A binder for this site on killer cell lectin-like receptor subfamily F member 1, from the fish group Percomorphaceae, had to reconcile different kinds of chemistry. Aromatic and aliphatic side chains offered a surface to be shielded from water, but beside them lay charged groups and exposed backbone, which are costly to bury without a polar partner.

The target sequence, possibly a single domain of the receptor: MMWSLLFMSLISLMLIPENRTWLDSLIYCRDHNMDLAYIHDNETQVWAELELQNSTSPFVWLGLHYTCTLGFWFWVGGHPLQYKNWDPNEKGANECDMSVAINKDNQYWYSKPDNETFNFMCII

The starting design, an 87-residue helical minibinder: SRTLAEEAGFAEIALEPFRLAIRQGDSAEEIRKKYNALAKELRDLRKELKRVLRSGEGTPEDEEALRLVKRLERESRSAYDDAMAAQ

The two are predicted to dock like this:
């Protein structure tokens, strides 16, 4: 029991099976003292893949956003983009206002217009 | 299309990668370019929010957005000034 609680505090991902825009998803996570999911390594990606099984949408929002104002990708919470799991054919941001969703079936990352509505994943 | 309140929310989020660029040790020139882009966006939003509120077409969300934009102008400038002083 104590080991399970300590282990859960290191990685805690929660899929929210409600379709929202990227911004509304972020607001939801932060209103619940979480953030949109930040995937910084392969272990976190594997946990996200397990949580994806709860999704009711084909894509799930992550906390990765492209800002046209500043011209680069970043994780909300102020983390640099280092670990990547893009679909090999993904072209990245070719328009403003793009965010990243993970595909339920193949678990690759895709750039999507941030006004599309999907299920989303929060992280504690 | 986004509302002005939504644009203000995205501008608030853009402060995060601005602070990250400072923390990662971007050059003074790069930080200045990023600050100038962010400051312009915030100023344009503030002007448009003031126009809408003066016209009588503004919403309570627009009033909240104007307060947010003014705060972000102060915070982004403070972060910029601190970064330049540390050079």
């Amino acid at each position: 029991m104590m080991w399970s609680l300590l282990f859960m505090s290191l990685i805690s991902l929660m899929l929210i099976p409600e379709n929202r825009t990227w911004l509304d998803s972020l607001i939801y996570c932060r209103d619940h003292n979480m953030d949109l999911a930040y995937i910084h390594d392969n272990e976190t990606q594997v946990w996200a893949e397990l949580e994806l099984q709860n999704s009711t949408s084909p894509f799930v929002w992550l906390g990765l956003h492209y800002t046209c104002t500043l011209g680069f990708w970043f994780w909300v919470g102020g983390h640099p983009l280092q670990y990547k799991n893009w679909d090999p054919n993904e072209k990245g941001a070719n328009e403003c206002d793009m965010s990243v969703a993970i595909n339920k079936d193949n678990q690759y990352w895709y750039s999507k217009p941030d006004n599309e509505t999907f299920n989303f994943m929060c992280i504690i | 299309s986004r509302t002005l309140a939504e644009e203000a929310g995205f501008a608030e989020i853009a402060l995060e990668p601005f602070r990250l660029a400072i923390r990662q040790g971007d050059s003074a020139e790069e930080i200045r370019k990023k600050y100038n882009a962010l400051a312009k966006e915030l100023r344009d939003l503030r002007k448009e929010l003031k126009r809408v509120l003066r016209s009588g077409e503004g919403t309570p969300e627009d009033e909240e957005a104007l307060r947010l934009v003014k705060r972000l102008e102060r915070e982004s400038r403070s972060a910029y000034d601190d970064a330049m002083a540390a050079q």

Every structure and every effect on binding described here was predicted by computation, and none was measured.

The binder's first helix lay across the target's Trp22, Leu23, Leu26, Phe72 and Phe74, and reached the loop from Gly77 to Pro80. Its second helix met the target's Thr69 and Leu70. Charged partners on the target included Arg30, Asp97 and Asp114. Each mutation was made on the running best, initially the starting design, and compared with it.

## Design 1: A65G

A65G weakened predicted binding. The binder's Ala65 sat in the third helix, and neither it nor the glycine made steady contact with the target. Contacts therefore did not explain the result, although glycine generally stabilizes a helix less well than alanine.

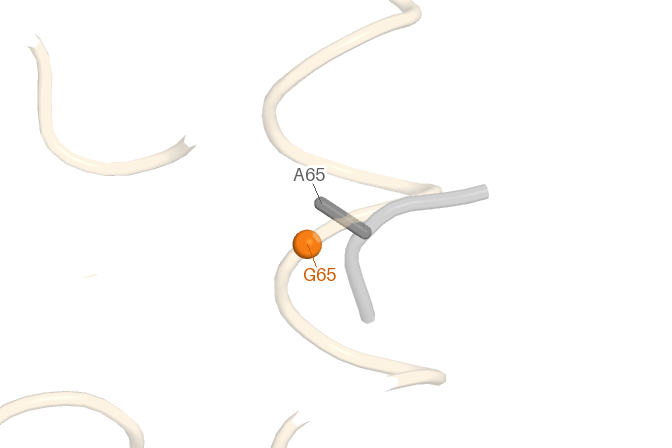
A65G, with no target residue near enough to draw; close-ups show the old side chain in gray, the new in orange and target residues in blue. The close-ups each come from a single predicted structure, whose polar contacts are dashed; some don't hold up in repeat predictions, and the text doesn't count them.

## Design 2: Q24Y

Predicted affinity was lower with Q24Y. The binder's Gln24, in the first helix, only grazed the target's Pro80, whereas tyrosine packed against it. Aromatic rings often pair well with proline, so the contacts gave no obvious reason for the loss.

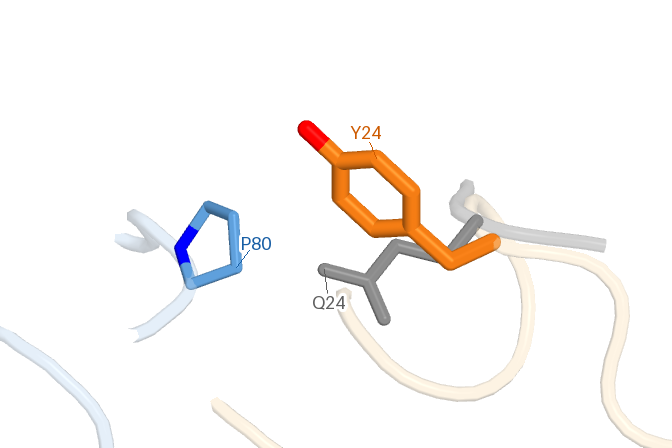
Q24Y beside the target's Pro80.

## Design 3: I13V

I13V gave stronger predicted binding and became the running best. In the first helix, the binder's Ile13 had rested on the target's Trp22, Leu26 and Phe74. Valine, shorter by one carbon, kept the aromatic partners and gave up Leu26. A compact branched side chain may have fitted this hydrophobic patch more comfortably.

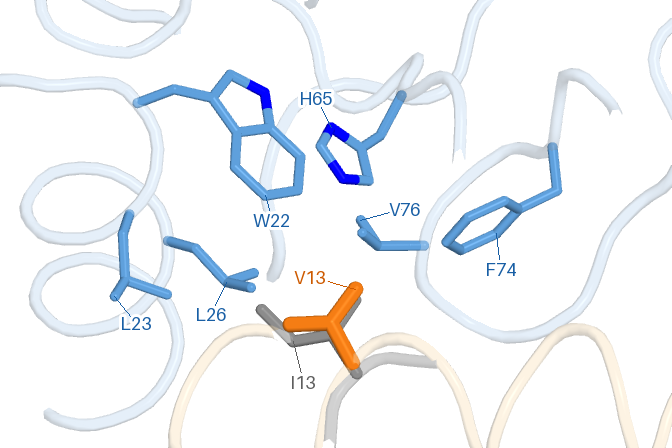
I13V among the target's Trp22, Leu23, Leu26, His65, Phe74 and Val76.

## Design 4: V13A

With V13A, predicted binding was much weaker. Where valine had packed on the target's Trp22 and Phe74, alanine only brushed these residues, Leu26 and Val76. The binder's Glu16 also lost its bonds to the target's Arg30 and Gly77, and its Pro17 left Leu70. Position 13 apparently needed enough bulk to seat the helix, with valine nearer the ideal than either isoleucine or alanine.

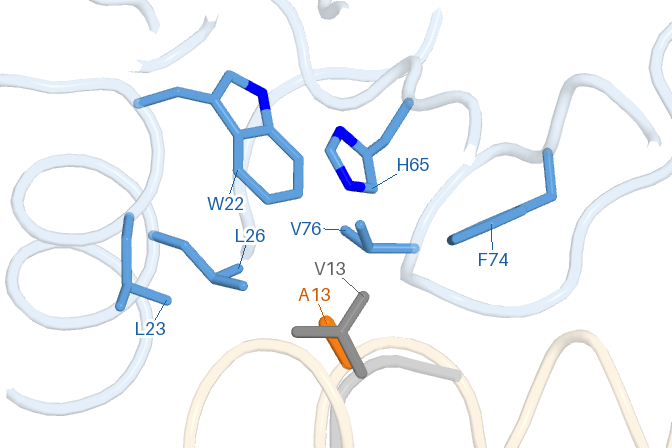
V13A with the target's Trp22, Leu23, Leu26, His65, Phe74 and Val76.

## Design 5: A37G

A37G lowered predicted affinity. The methyl group of the binder's Ala37, in the second helix, had packed against the target's Thr69, which glycine scarcely reached. The loss of that small contact, a more flexible helix, or both could have been responsible.

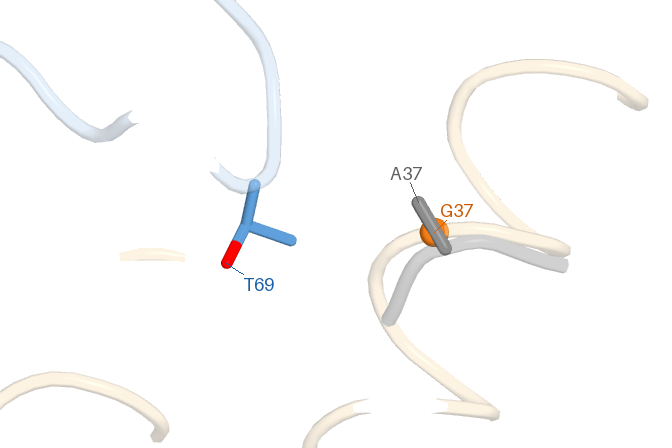
A37G opposite the target's Thr69.

## Design 6: P17V

Predicted binding became far weaker with P17V. The binder's Pro17, in the first helix, lay against the target's Leu70, Phe72 and Phe74, and valine packed on the same residues. Since the partners were unchanged, they did not account for the result. One possibility was that valine's branches took up room the helix needed to lie close.

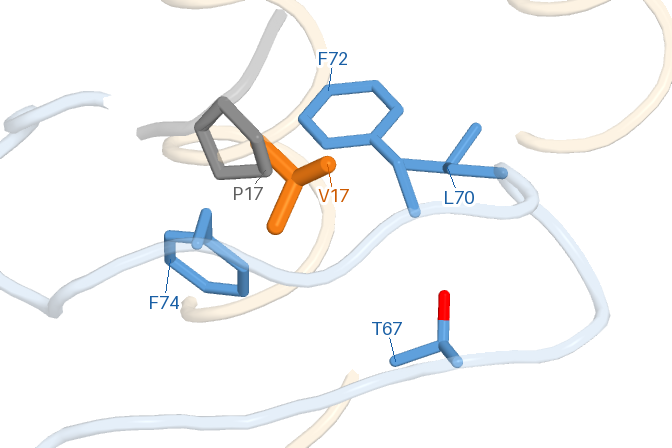
P17V facing the target's Thr67, Leu70, Phe72 and Phe74.

## Design 7: F10L

F10L led to much lower predicted affinity. From the first helix, the ring of the binder's Phe10 had spanned the target's Trp22, Leu23, His65 and Asp114, but leucine retained only Trp22. Farther along, the binder's Leu20 lost the target's His79 and Pro80. Hydrophobicity alone seemed insufficient at a position suited to a broad, flat ring.

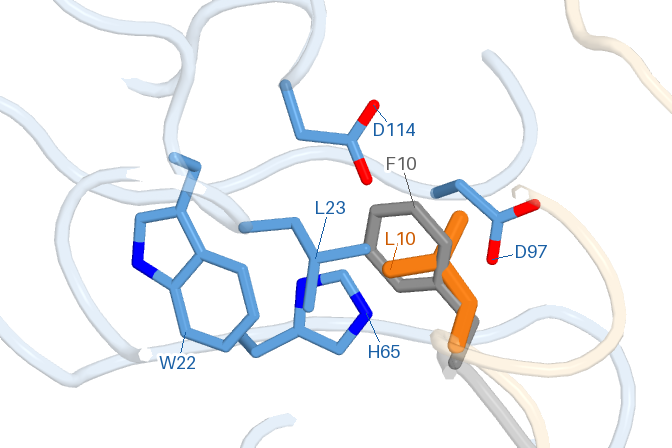
F10L among the target's Trp22, Leu23, His65, Asp97 and Asp114.

## Design 8: E16Y

E16Y made predicted binding much weaker. The binder's Glu16, in the first helix, had formed a salt bridge with the target's Arg30 and a hydrogen bond to the backbone of Gly77. Tyrosine packed on Arg30 and hydrogen-bonded to it, but carried no charge and missed Gly77. These neutral contacts were probably a poor exchange for those of the carboxylate.

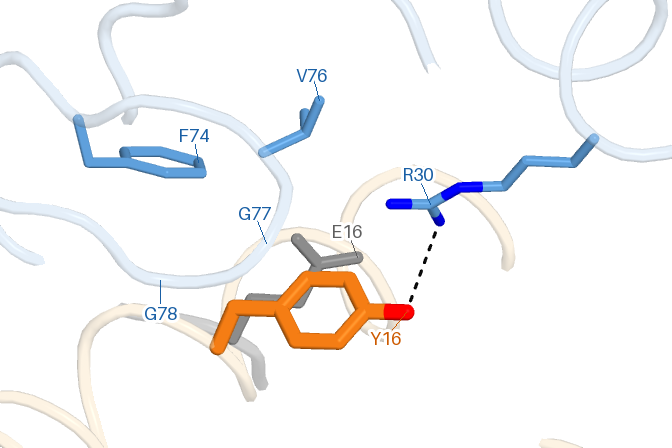
E16Y near the target's Arg30, Phe74, Val76, Gly77 and Gly78.

## Design 9: F18W

Predicted affinity was far lower after F18W. The binder's Phe18, in the first helix, had hardly met the target's Leu70, and tryptophan packed against it. The binder's Val13 gained contact with the target's Leu26 and Val76, as did its Ala14 with Phe74. However, its Glu16 lost both Arg30 and Gly77, and its Pro17 lost Leu70. The larger ring appeared to shift the helix, gaining packing at the expense of polar bonds.

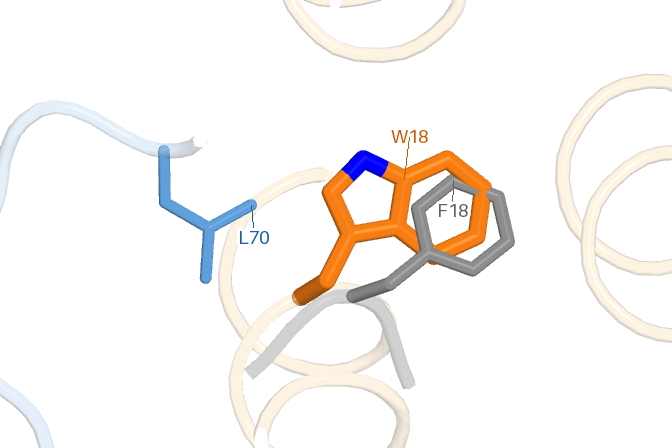
F18W next to the target's Leu70.

## Design 10: R2D

With R2D, predicted binding was far weaker. The binder's Arg2, in the loop before the first helix, had packed on the target's Asp97 and formed salt bridges with Asp97 and Asp114. Aspartate made no lasting contact. Reversing the charge presumably turned attraction to this acidic patch into repulsion.

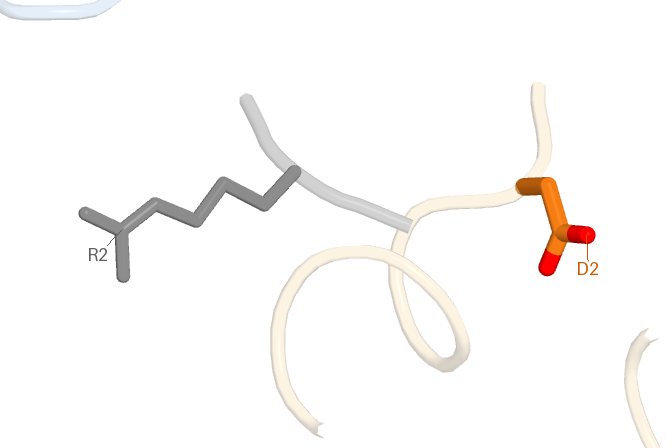
R2D, with the old binder laid onto the new pose and no target residue close enough to draw.

## Design 11: R2Y

R2Y gave much lower predicted affinity. Tyrosine lay against the target's Asp97, Asp114 and Asn115, but could not replace arginine's salt bridges. The binder's Leu20 also came away from the target's His79 and Pro80. Covering the acidic patch without pairing its charges seemed to be of little use.

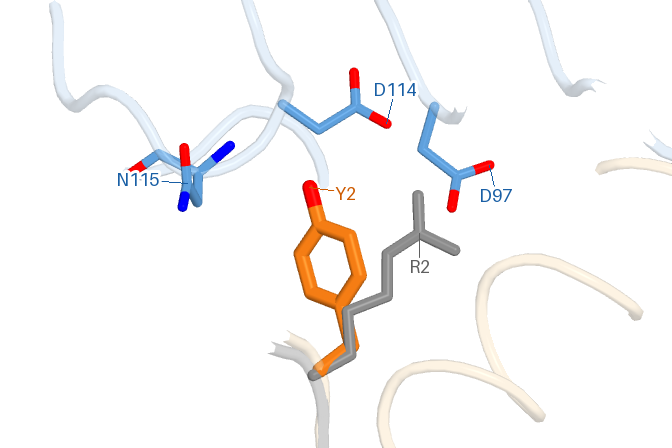
R2Y against the target's Asp97, Asp114 and Asn115.

## Design 12: F10A

Predicted binding was much weaker with F10A. The mutation removed the ring that had covered the target's Trp22, Leu23, His65 and Asp114, and the binder could no longer be placed reliably, leaving its new contacts unknown. Together with the leucine result, this suggested that Phe10 anchored the interface.

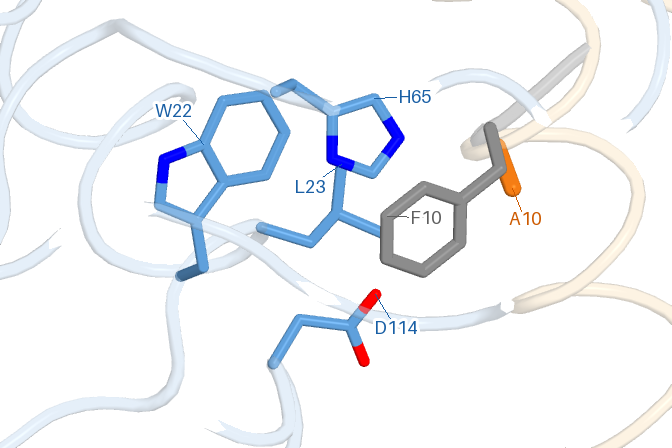
F10A laid onto the earlier design's pose, with the target's Trp22, Leu23, His65 and Asp114.

## Design 13: Q24M

Q24M raised predicted affinity, and the running best became I13V/Q24M. Glutamine had been at the fringe of the target's Pro80, and methionine made no steady target contact, so the contacts left the gain unexplained. Methionine favors helices and is more flexible than the tyrosine tried here, which may have mattered more than reaching Pro80.

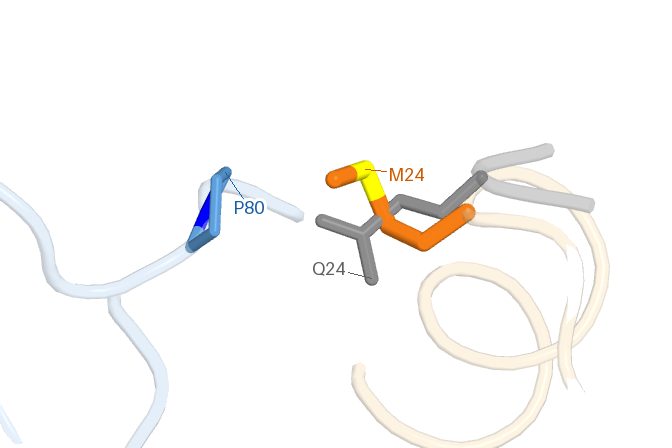
Q24M near the target's Pro80.

## Design 14: E16Q

With E16Q, predicted affinity was far lower. Glutamine has nearly the shape of glutamate but no charge. It hydrogen-bonded to the backbone of the target's Val76 in place of Gly77, and the salt bridge with Arg30 disappeared. As with tyrosine, a neutral hydrogen bond apparently could not stand in for the acid.

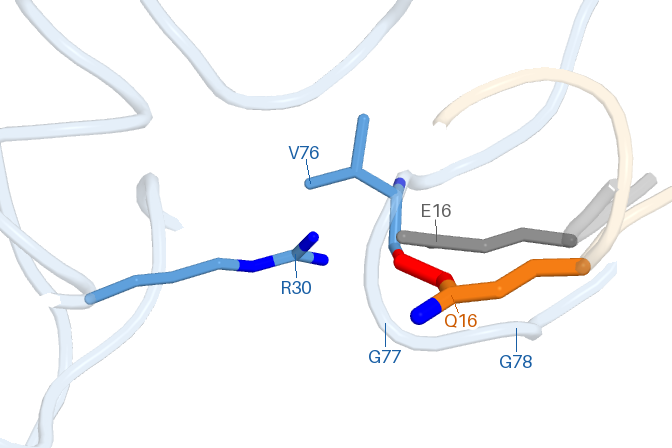
E16Q with the target's Arg30, Val76, Gly77 and Gly78.

## Design 15: E29A

E29A left predicted binding essentially unchanged and was not carried forward. Neither glutamate nor alanine at this position in the binder's second helix held any contact with the target. Unlike Glu16, this acid had no partner across the interface to lose.

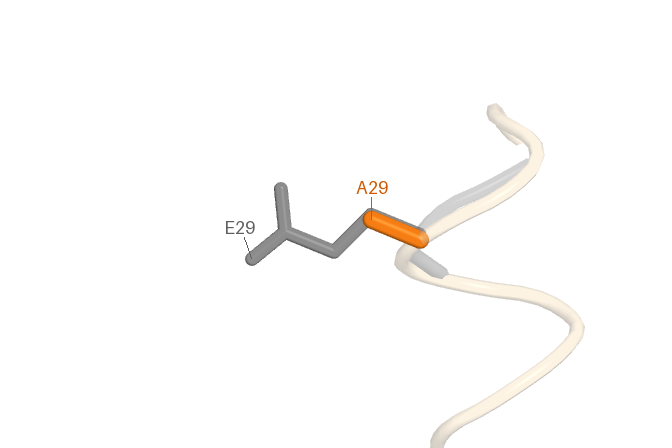
E29A, with no target residue within drawing distance.

## Design 16: L38H

Predicted binding was much weaker with L38H. The binder's Leu38, in the second helix, packed against the target's Thr69, and so did histidine. The contacts did not explain the difference, though a rigid, polar ring may have been harder to bury than leucine.

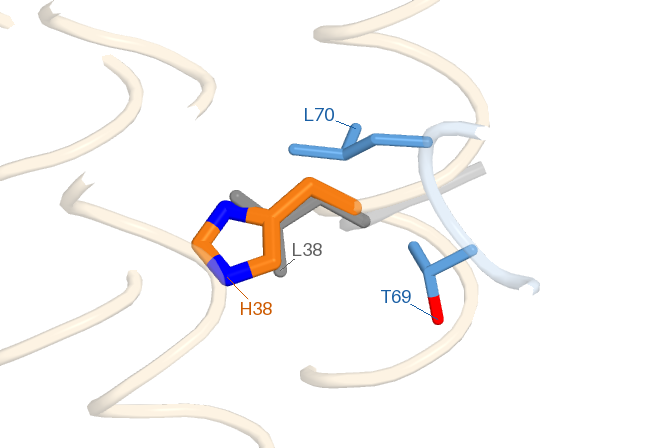
L38H beside the target's Thr69 and Leu70.

## Design 17: R2N

R2N resulted in lower predicted affinity. Short, neutral asparagine lost arginine's salt bridges to the target's Asp97 and Asp114 and found no steady contact of its own. The penalty was milder than with aspartate or tyrosine, perhaps because asparagine brought neither an opposing negative charge nor a bulky ring to the patch.

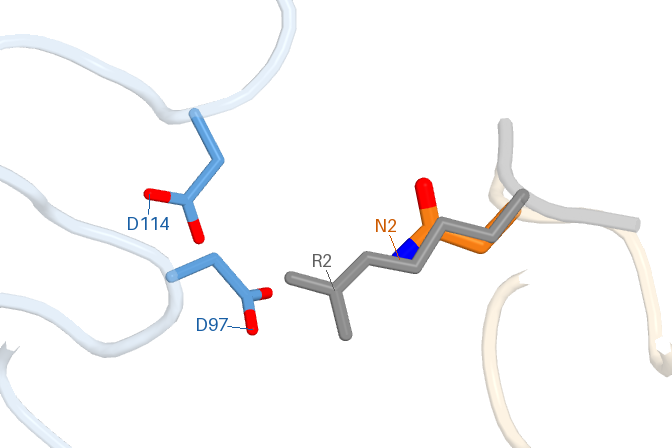
R2N with the target's Asp97 and Asp114.

## Design 18: P17G

P17G strengthened predicted binding and became the running best. Glycine only skimmed the target's Leu70, Phe72 and Phe74, on which proline had packed. Meanwhile, the binder's Val13 gained the target's His65, and its Met24 came to rest on Pro80. Removing the side chain may have let the helix settle closer, an inference consistent with the poor result for valine.

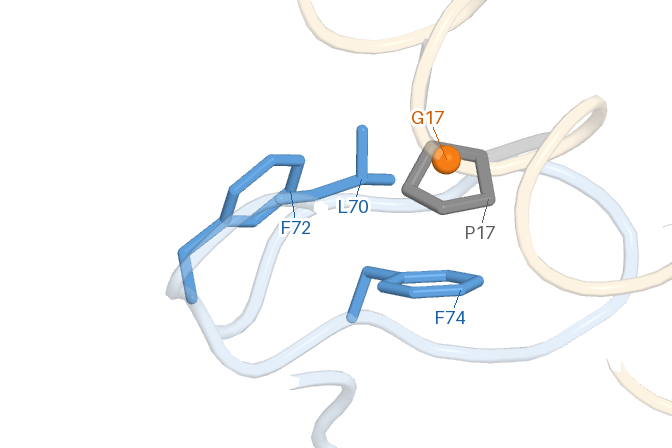
P17G facing the target's Leu70, Phe72 and Phe74.

## What the predictions favored

The best design overall was I13V/P17G/Q24M, with far higher predicted affinity than the starting design and a confidently modelled interface.

Its sequence: SRTLAEEAGFAEVALEGFRLAIRMGDSAEEIRKKYNALAKELRDLRKELKRVLRSGEGTPEDEEALRLVKRLERESRSAYDDAMAAQ

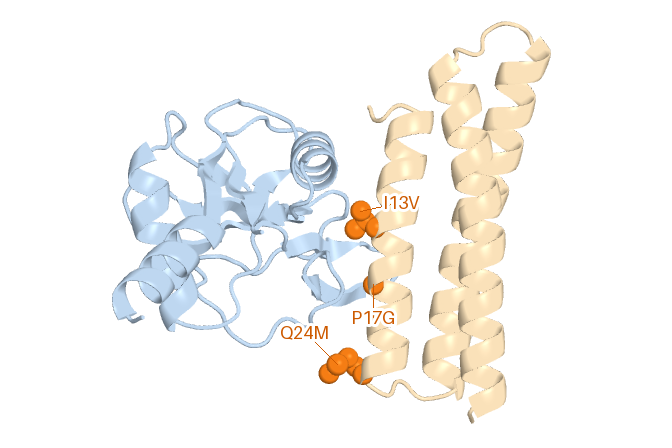
The final complex, with the target in pale blue, the binder in pale orange and side chains that differ from the start as orange spheres.

The predictions favored a first helix with side chains sized to the target's hydrophobic surface. The binder needed the broad ring of phenylalanine at position 10, over Trp22, Leu23 and His65, and did best with compact valine at 13, against Trp22 and Phe74. Glycine was preferred at 17, with the neighboring Leu20 and Ala21 covering the target's Phe74 and Phe72 in the final model. Methionine was best at 24, near Pro80. On the second helix, Ala37 and Leu38 were the favored partners for the target's Thr69.

The predictions also favored complementary charges around this surface: arginine at binder position 2 for the target's Asp97 and Asp114, and glutamate at 16 for Arg30 and the Gly77 backbone. The changes to avoid were removing or reversing these charges, shrinking Phe10 or Val13, placing valine at 17 or histidine at 38, introducing larger rings at 18 or 24, and substituting glycine for the helical alanines at 37 and 65. Higher predicted affinity appeared to depend on fit and charge pairing more than on added contact.